Q: The target is a DUF2924 domain-containing protein from Rhodobacterales: MLEKDSGKKPRPTCPALKPGGRLLREWNGVTHVVDVTEDGFTWNSRSCRSLSAIAREITGAHWSGPRFFGLTGKGAK

The starting antibody Fv, numbered sequentially along each chain, is: VH: QVQLVESGGGVVQPGRSLRLSCAASGFTFSSGLSHWVRQAPGKGLEWVAVMRSGGGSTDYVDSVKGRFTISRDNSKNTLYLQMNRLRAEDTAVYYCAREDAESYSTGNIKVVGYKEVWGQGTTVTVSS VL: DIQMTQSPSSLSASVGDRVTITCRASQGINFNLGWYQQKPGKAPKRLIYAAFLLDSGVPSRFSGSGSGTEFTLTISSVQPEDFVTYYCLQRLSSTWTFGGGTKVEIK

A: All structures and outcomes here are computed, and none has been checked by experiment.

Q: With the starting design as the template, what do heavy-chain Tyr114→Phe and light-chain Ser93→Phe do?

A: Tyr114, in CDR-H3, rests against target Glu26, while Ser93 grazes target Val30. The mutant is level by the score, so the template stays. Phe114 contacts target Leu24, Arg25, Glu26 and Thr31 and makes a backbone hydrogen bond to Glu26, but Phe93 finds no steady partner. The extra contacts bring no net gain.

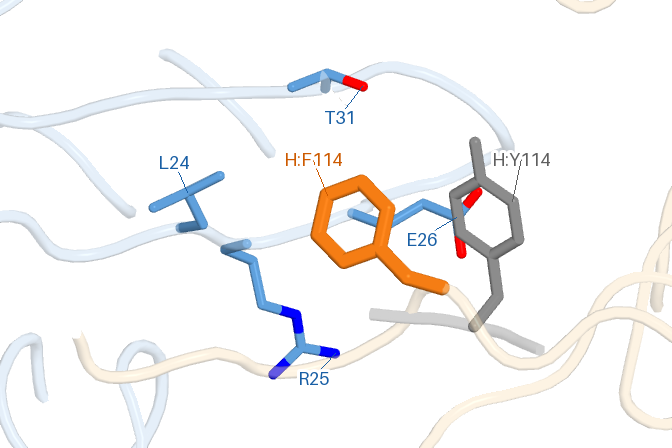
Heavy-chain Tyr114→Phe beside target Leu24, Arg25, Glu26 and Thr31, with the old side chain gray, the new one orange and the target blue. Only one of the repeated predictions is pictured each time, with dashes for its possible hydrogen bonds; the text counts only contacts that most of the models share.

Q: What about heavy-chain Leu33→Trp?

A: This CDR-H1 leucine lies against Asn28 in a target loop. Predicted affinity decreases. The mutant has no reliable binding pose, so the contacts offer no explanation.

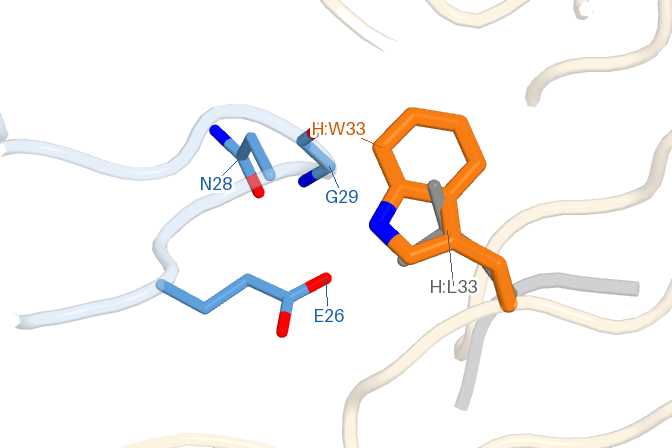
Heavy-chain Leu33→Trp near target Glu26, Asn28 and Gly29.

Q: And heavy-chain Ala101→Val and Val112→Ile with light-chain Phe52→Tyr?

A: Ala101 has no steady contact. Val112 pairs its backbone with target Leu24 and Glu26 and nestles against Arg25 and Phe69, while Phe52 covers target Arg22 and Leu24. The mutant comes out far behind in the prediction, and its placement is uncertain. All three residues grow, so crowding is possible, but none can be singled out.

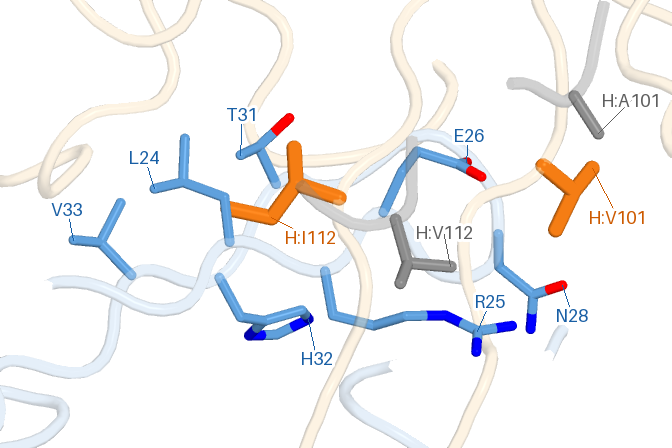
Heavy-chain Val112→Ile and Ala101→Val, overlaid on the template's pose, near target Leu24, Arg25 and Glu26.

Q: How does heavy-chain Ser103→Leu fare?

A: This CDR-H3 serine brushes target Gly75, Ala76 and Lys77. The mutant is inferior by the score and lacks a dependable pose. A greasy side chain may suit this spot near the target's charged end poorly.

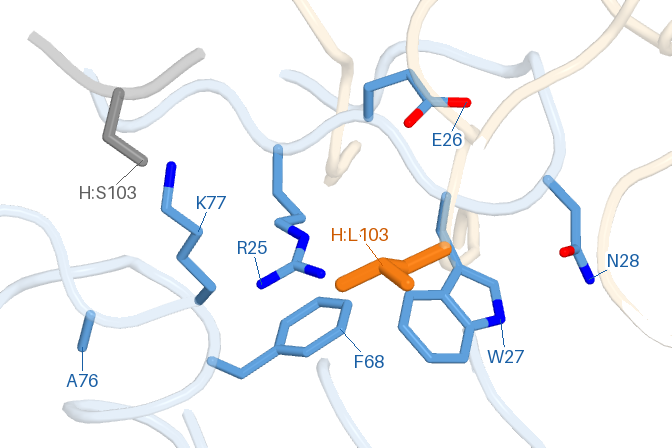
Heavy-chain Ser103→Leu, overlaid on the template's pose, near target Phe68, Ala76 and Lys77.

Q: What happens with heavy-chain Leu33→Tyr and Ile109→Phe?

A: Leu33 touches target Asn28, and Ile109 leans on target Arg22. Predicted affinity decreases sharply, and no clear pose emerges. Either ring could disturb the fit, and their effects cannot be separated.

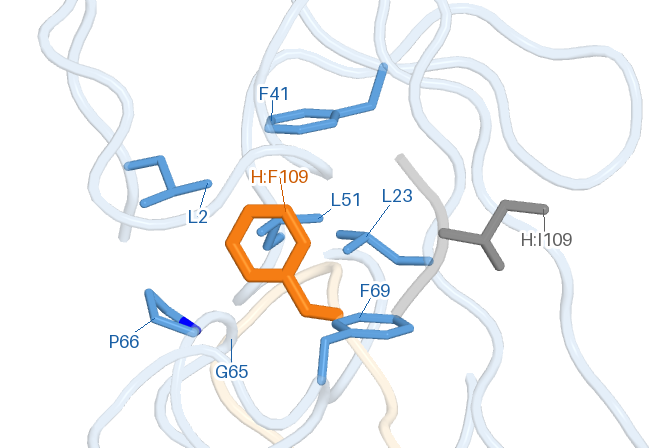
Heavy-chain Ile109→Phe, overlaid on the template's pose, near target Leu23, Pro66 and Phe69.

Q: And heavy-chain Gly113→Leu?

A: Gly113 makes only glancing contact with target Glu26. This mutant comes out behind in the prediction, with its pose unresolved. Glycine allows backbone angles that leucine disfavors, which CDR-H3 may need just beyond its paired stretch.

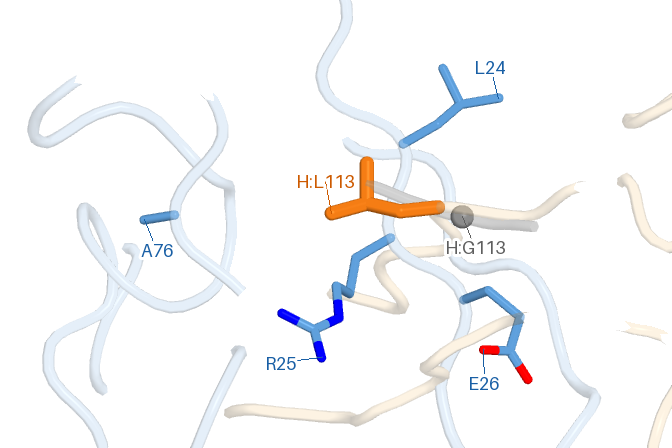
Heavy-chain Gly113→Leu, overlaid on the template's pose, near target Leu24, Arg25 and Glu26.

Q: What of heavy-chain Val112→Gln with light-chain Asn32→Tyr and Leu92→Ile?

A: Val112 sits against target Arg25 and Phe69, Asn32 hydrogen-bonds to the backbone of target Thr31, and Leu92 skims target Val30. By the score, the mutant is greatly inferior, and it cannot be placed reliably. Glutamine favors strands less than valine does, and tyrosine is unlikely to reproduce asparagine's short hydrogen bond, so either could contribute.

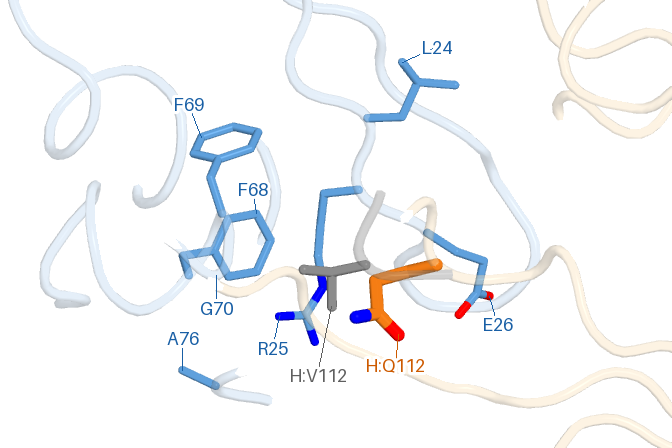
Heavy-chain Val112→Gln, overlaid on the template's pose, near target Arg25, Phe68 and Phe69.

Q: What does light-chain Ala51→Gly do?

A: Ala51, in CDR-L2, has no lasting contact with the target. Predicted affinity increases greatly, and this mutant becomes the template. Gly51 makes no contact either, and heavy-chain Lys110 even loses its packing against target Leu23, so contacts do not explain the gain. Glycine may ease the turn that carries neighboring Phe52.

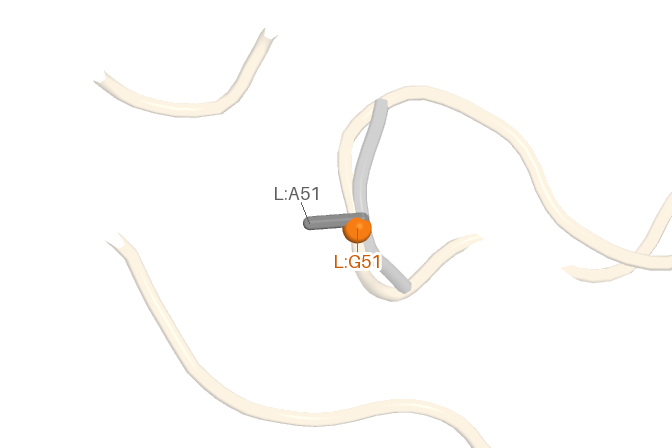
Light-chain Ala51→Gly, with no target residue close enough to draw.

Q: How about heavy-chain Ser103→Gly and Tyr114→Ser?

A: In this template Ser103 has no steady partner, and Tyr114 lies against target Glu26. The mutant falls far behind in the prediction. Ser114 only grazes Glu26. Despite some new packing elsewhere, heavy-chain Asn108 loses its hydrogen bond to target Gly20, and Val112 loses target Phe69. Since a phenylalanine mutant holds level, the ring at 114 may matter, though Gly103 could also loosen the loop.

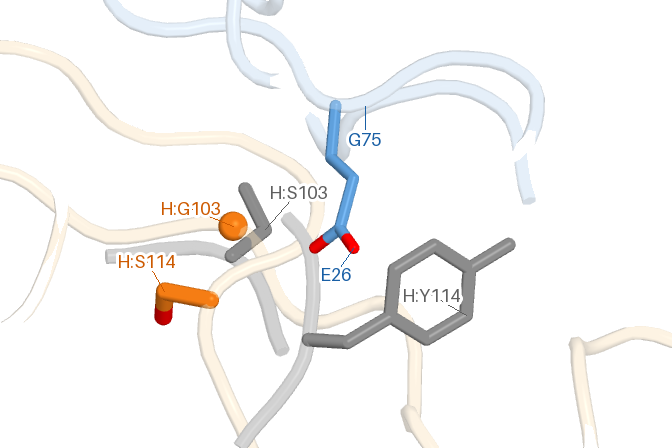
Heavy-chain Tyr114→Ser and Ser103→Gly with target Glu26 and Gly75.

Q: And heavy-chain Leu33→Pro, Ser103→Asp and Val112→Arg?

A: Leu33 now just brushes target Gly29, Ser103 is free, and Val112 still meets target Arg25 and Phe69. There is a large decrease in predicted affinity, with no trustworthy pose. Arg112 would bring positive charge beside Arg25, and proline could distort CDR-H1, but neither effect is isolated.

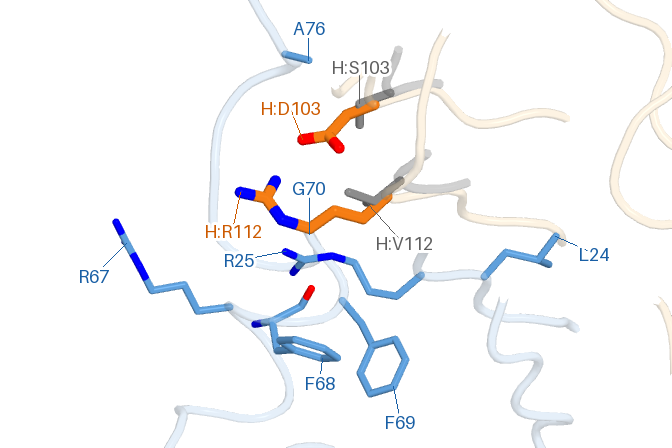
Heavy-chain Val112→Arg and Ser103→Asp near target Arg25, Arg67 and Phe69.

Q: What comes of heavy-chain Ile109→Asp with light-chain Phe31→Gln and Asn32→His?

A: Ile109 contacts target Arg22, Phe31 rests on target Val33, and Asn32 bonds to the backbone of target Thr31. The mutant is far inferior by the score, and its binding mode is unclear. Two hydrophobic side chains become polar, which may cost more than pairing aspartate with Arg22 could return.

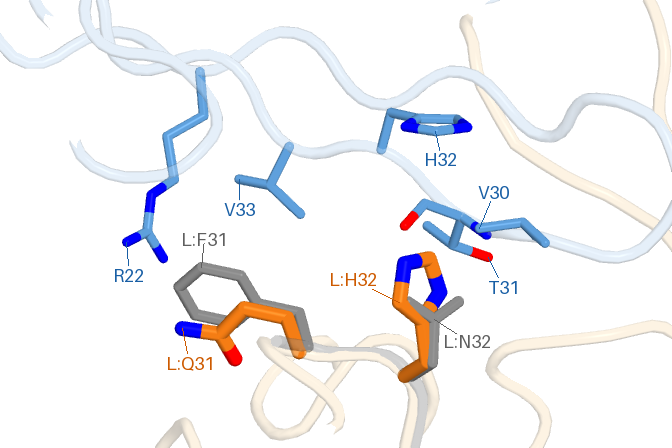
Light-chain Asn32→His and Phe31→Gln, overlaid on the template's pose, near target Arg22, Thr31 and Val33.

Q: And light-chain Asn30→Thr with Phe52→Met?

A: Asn30 lightly touches target Asn44, while Phe52 spans target Arg22, Leu24 and Val33. The prediction puts this mutant far behind, without a settled pose. Flexible methionine may cover that patch less well than a flat ring, although Thr30 may share the blame.

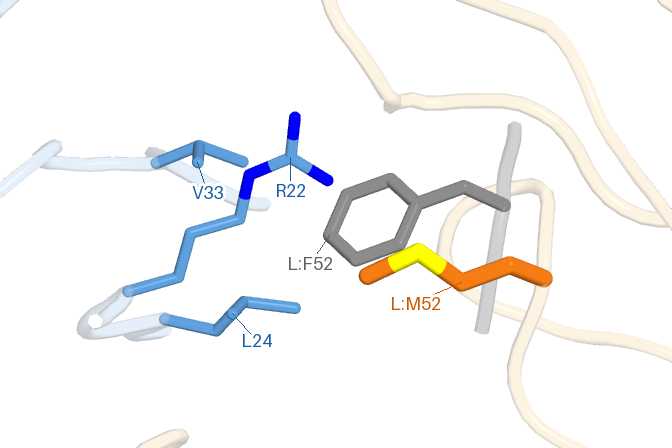
Light-chain Phe52→Met beside target Arg22, Leu24 and Val33.

Q: What about heavy-chain Leu33→Trp and Glu116→Leu with light-chain Phe31→Tyr?

A: Leu33 grazes target Gly29, Glu116 has no steady contact, and Phe31 lies on target Val33. Predicted affinity increases, and all three substitutions enter the template. Trp33 covers target Asn28 and Gly29. Tyr31 keeps Val33 and adds a hydrogen bond to target Arg22, plausibly through its hydroxyl. Leu116 stays clear of the target, while light-chain Tyr49 gains contact with target Leu24. Trp33 alone is inferior in the starting design, so either its effect depends on context or the other substitutions outweigh it.

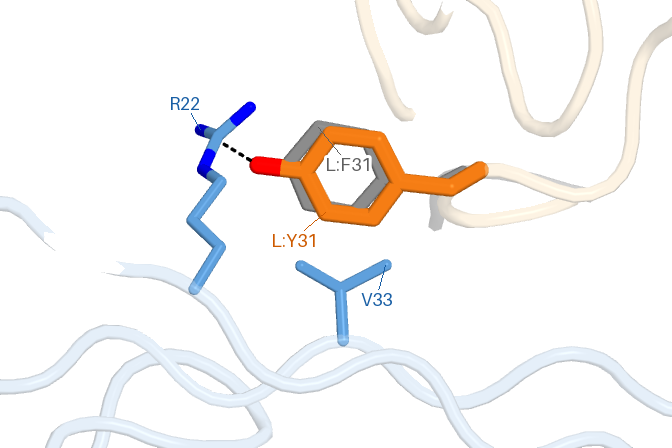
Light-chain Phe31→Tyr with target Arg22 and Val33.

Q: How do heavy-chain Ser31→Gly and Asp100→Leu fare?

A: Neither Ser31 in CDR-H1 nor Asp100 in CDR-H3 holds a contact with the target. The mutant is superior by the score and becomes the template. The new residues make no steady contacts either, so any benefit is presumably indirect, perhaps through loop shape or reduced negative charge.

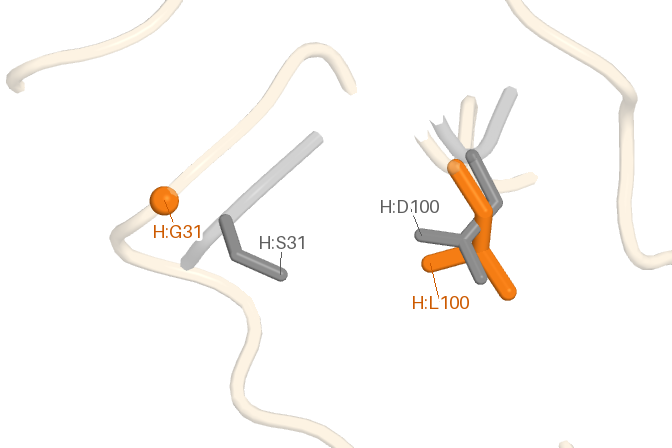
Heavy-chain Ser31→Gly and Asp100→Leu, with no target residue close enough to draw.

Q: And heavy-chain Gly107→Tyr with light-chain Leu92→Thr?

A: Gly107 skims target Pro15, and Leu92 now sits against target Val30. Predicted affinity decreases steeply. Tyr107 only brushes target Leu17, and Thr92 only grazes target Gly29 and Val30. Heavy-chain Ile109 loses target Arg22, and light-chain Tyr49 loses its packing on target Leu24 and a hydrogen bond to Glu26. A stiffer CDR-H3 turn or thinner hydrophobic cover on Val30 could be responsible.

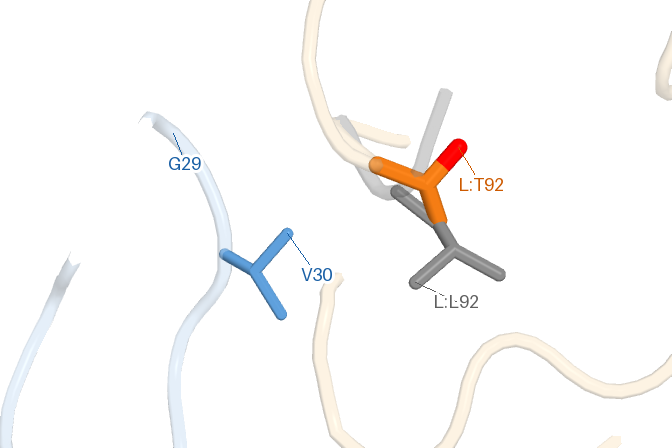
Light-chain Leu92→Thr beside target Gly29 and Val30.

Q: What does heavy-chain Lys110→Glu do?

A: Lys110 pairs its backbone with target Arg22 and Leu24, lies along Gly70 and Leu71, and hydrogen-bonds to the Gly70 backbone. The mutant comes out behind in the prediction. Glu110 keeps the pairing and packing but loses the Gly70 bond, probably because a carboxylate cannot donate to a backbone carbonyl. Heavy-chain Tyr114 also loses a backbone hydrogen bond to target Glu26.

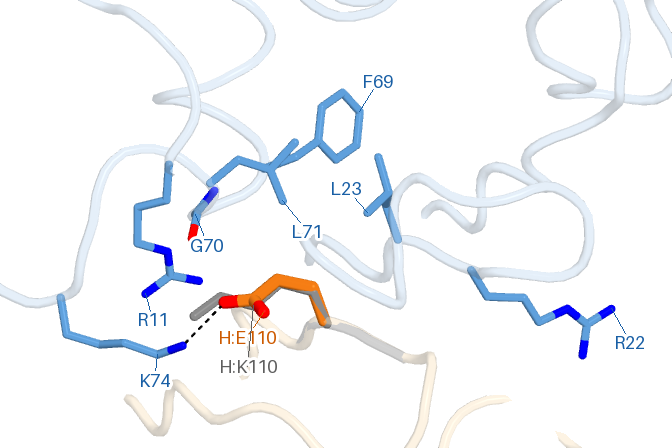
Heavy-chain Lys110→Glu near target Arg22, Gly70 and Leu71.

Q: Which design is best overall?

A: The template carrying heavy-chain Ser31→Gly, Leu33→Trp, Asp100→Leu and Glu116→Leu, plus light-chain Phe31→Tyr and Ala51→Gly. It is far superior to the start by the score, and its interface is predicted with confidence.

Its sequence is: VH: QVQLVESGGGVVQPGRSLRLSCAASGFTFSGGWSHWVRQAPGKGLEWVAVMRSGGGSTDYVDSVKGRFTISRDNSKNTLYLQMNRLRAEDTAVYYCARELAESYSTGNIKVVGYKLVWGQGTTVTVSS VL: DIQMTQSPSSLSASVGDRVTITCRASQGINYNLGWYQQKPGKAPKRLIYAGFLLDSGVPSRFSGSGSGTEFTLTISSVQPEDFVTYYCLQRLSSTWTFGGGTKVEIK

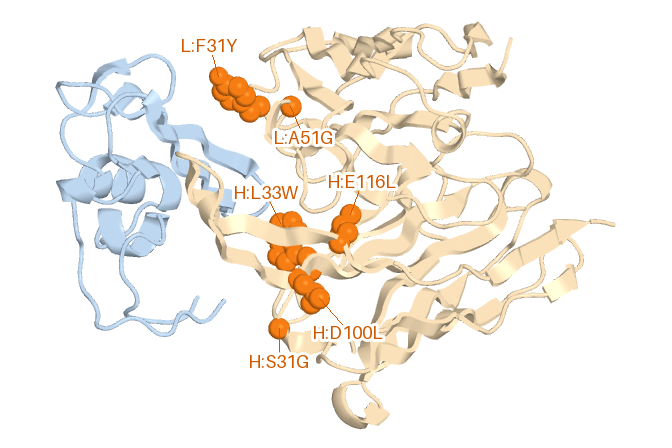
The final complex, with the target pale blue, the binder pale orange and side chains that differ from the start as orange spheres.

Q: What does this target want from a binder?

A: The predictions favor a CDR-H3 that pairs with the target strand from Arg22 to Glu26 through the backbones of heavy-chain Asn108, Lys110 and Val112. Along that stretch they favor hydrophobic heavy-chain Ile109 and Val111, a hydrogen-bond donor at 110 for target Gly70, compact valine at 112 against target Phe69, glycine at 113 and an aromatic ring at 114. Heavy-chain Trp33 covers the target's Asn28 loop, though its own worth is uncertain.

On the light chain, they favor Tyr31 and Phe52 over target Arg22, Leu24 and Val33, Asn32 at the Thr31 backbone, and Leu92 on Val30. Light-chain Tyr49 and Arg91 give target Glu26 a hydrogen bond and a salt bridge. Light-chain Gly51 is the clearest single gain, despite making no steady contact.

The predictions argue against leucine at heavy-chain 103 or 113 and glutamate at 110. Less certainly, because those substitutions come in groups, they disfavor replacing heavy-chain Ile109 or Val112, or giving up the rings at heavy-chain 114 and light-chain 31 and 52.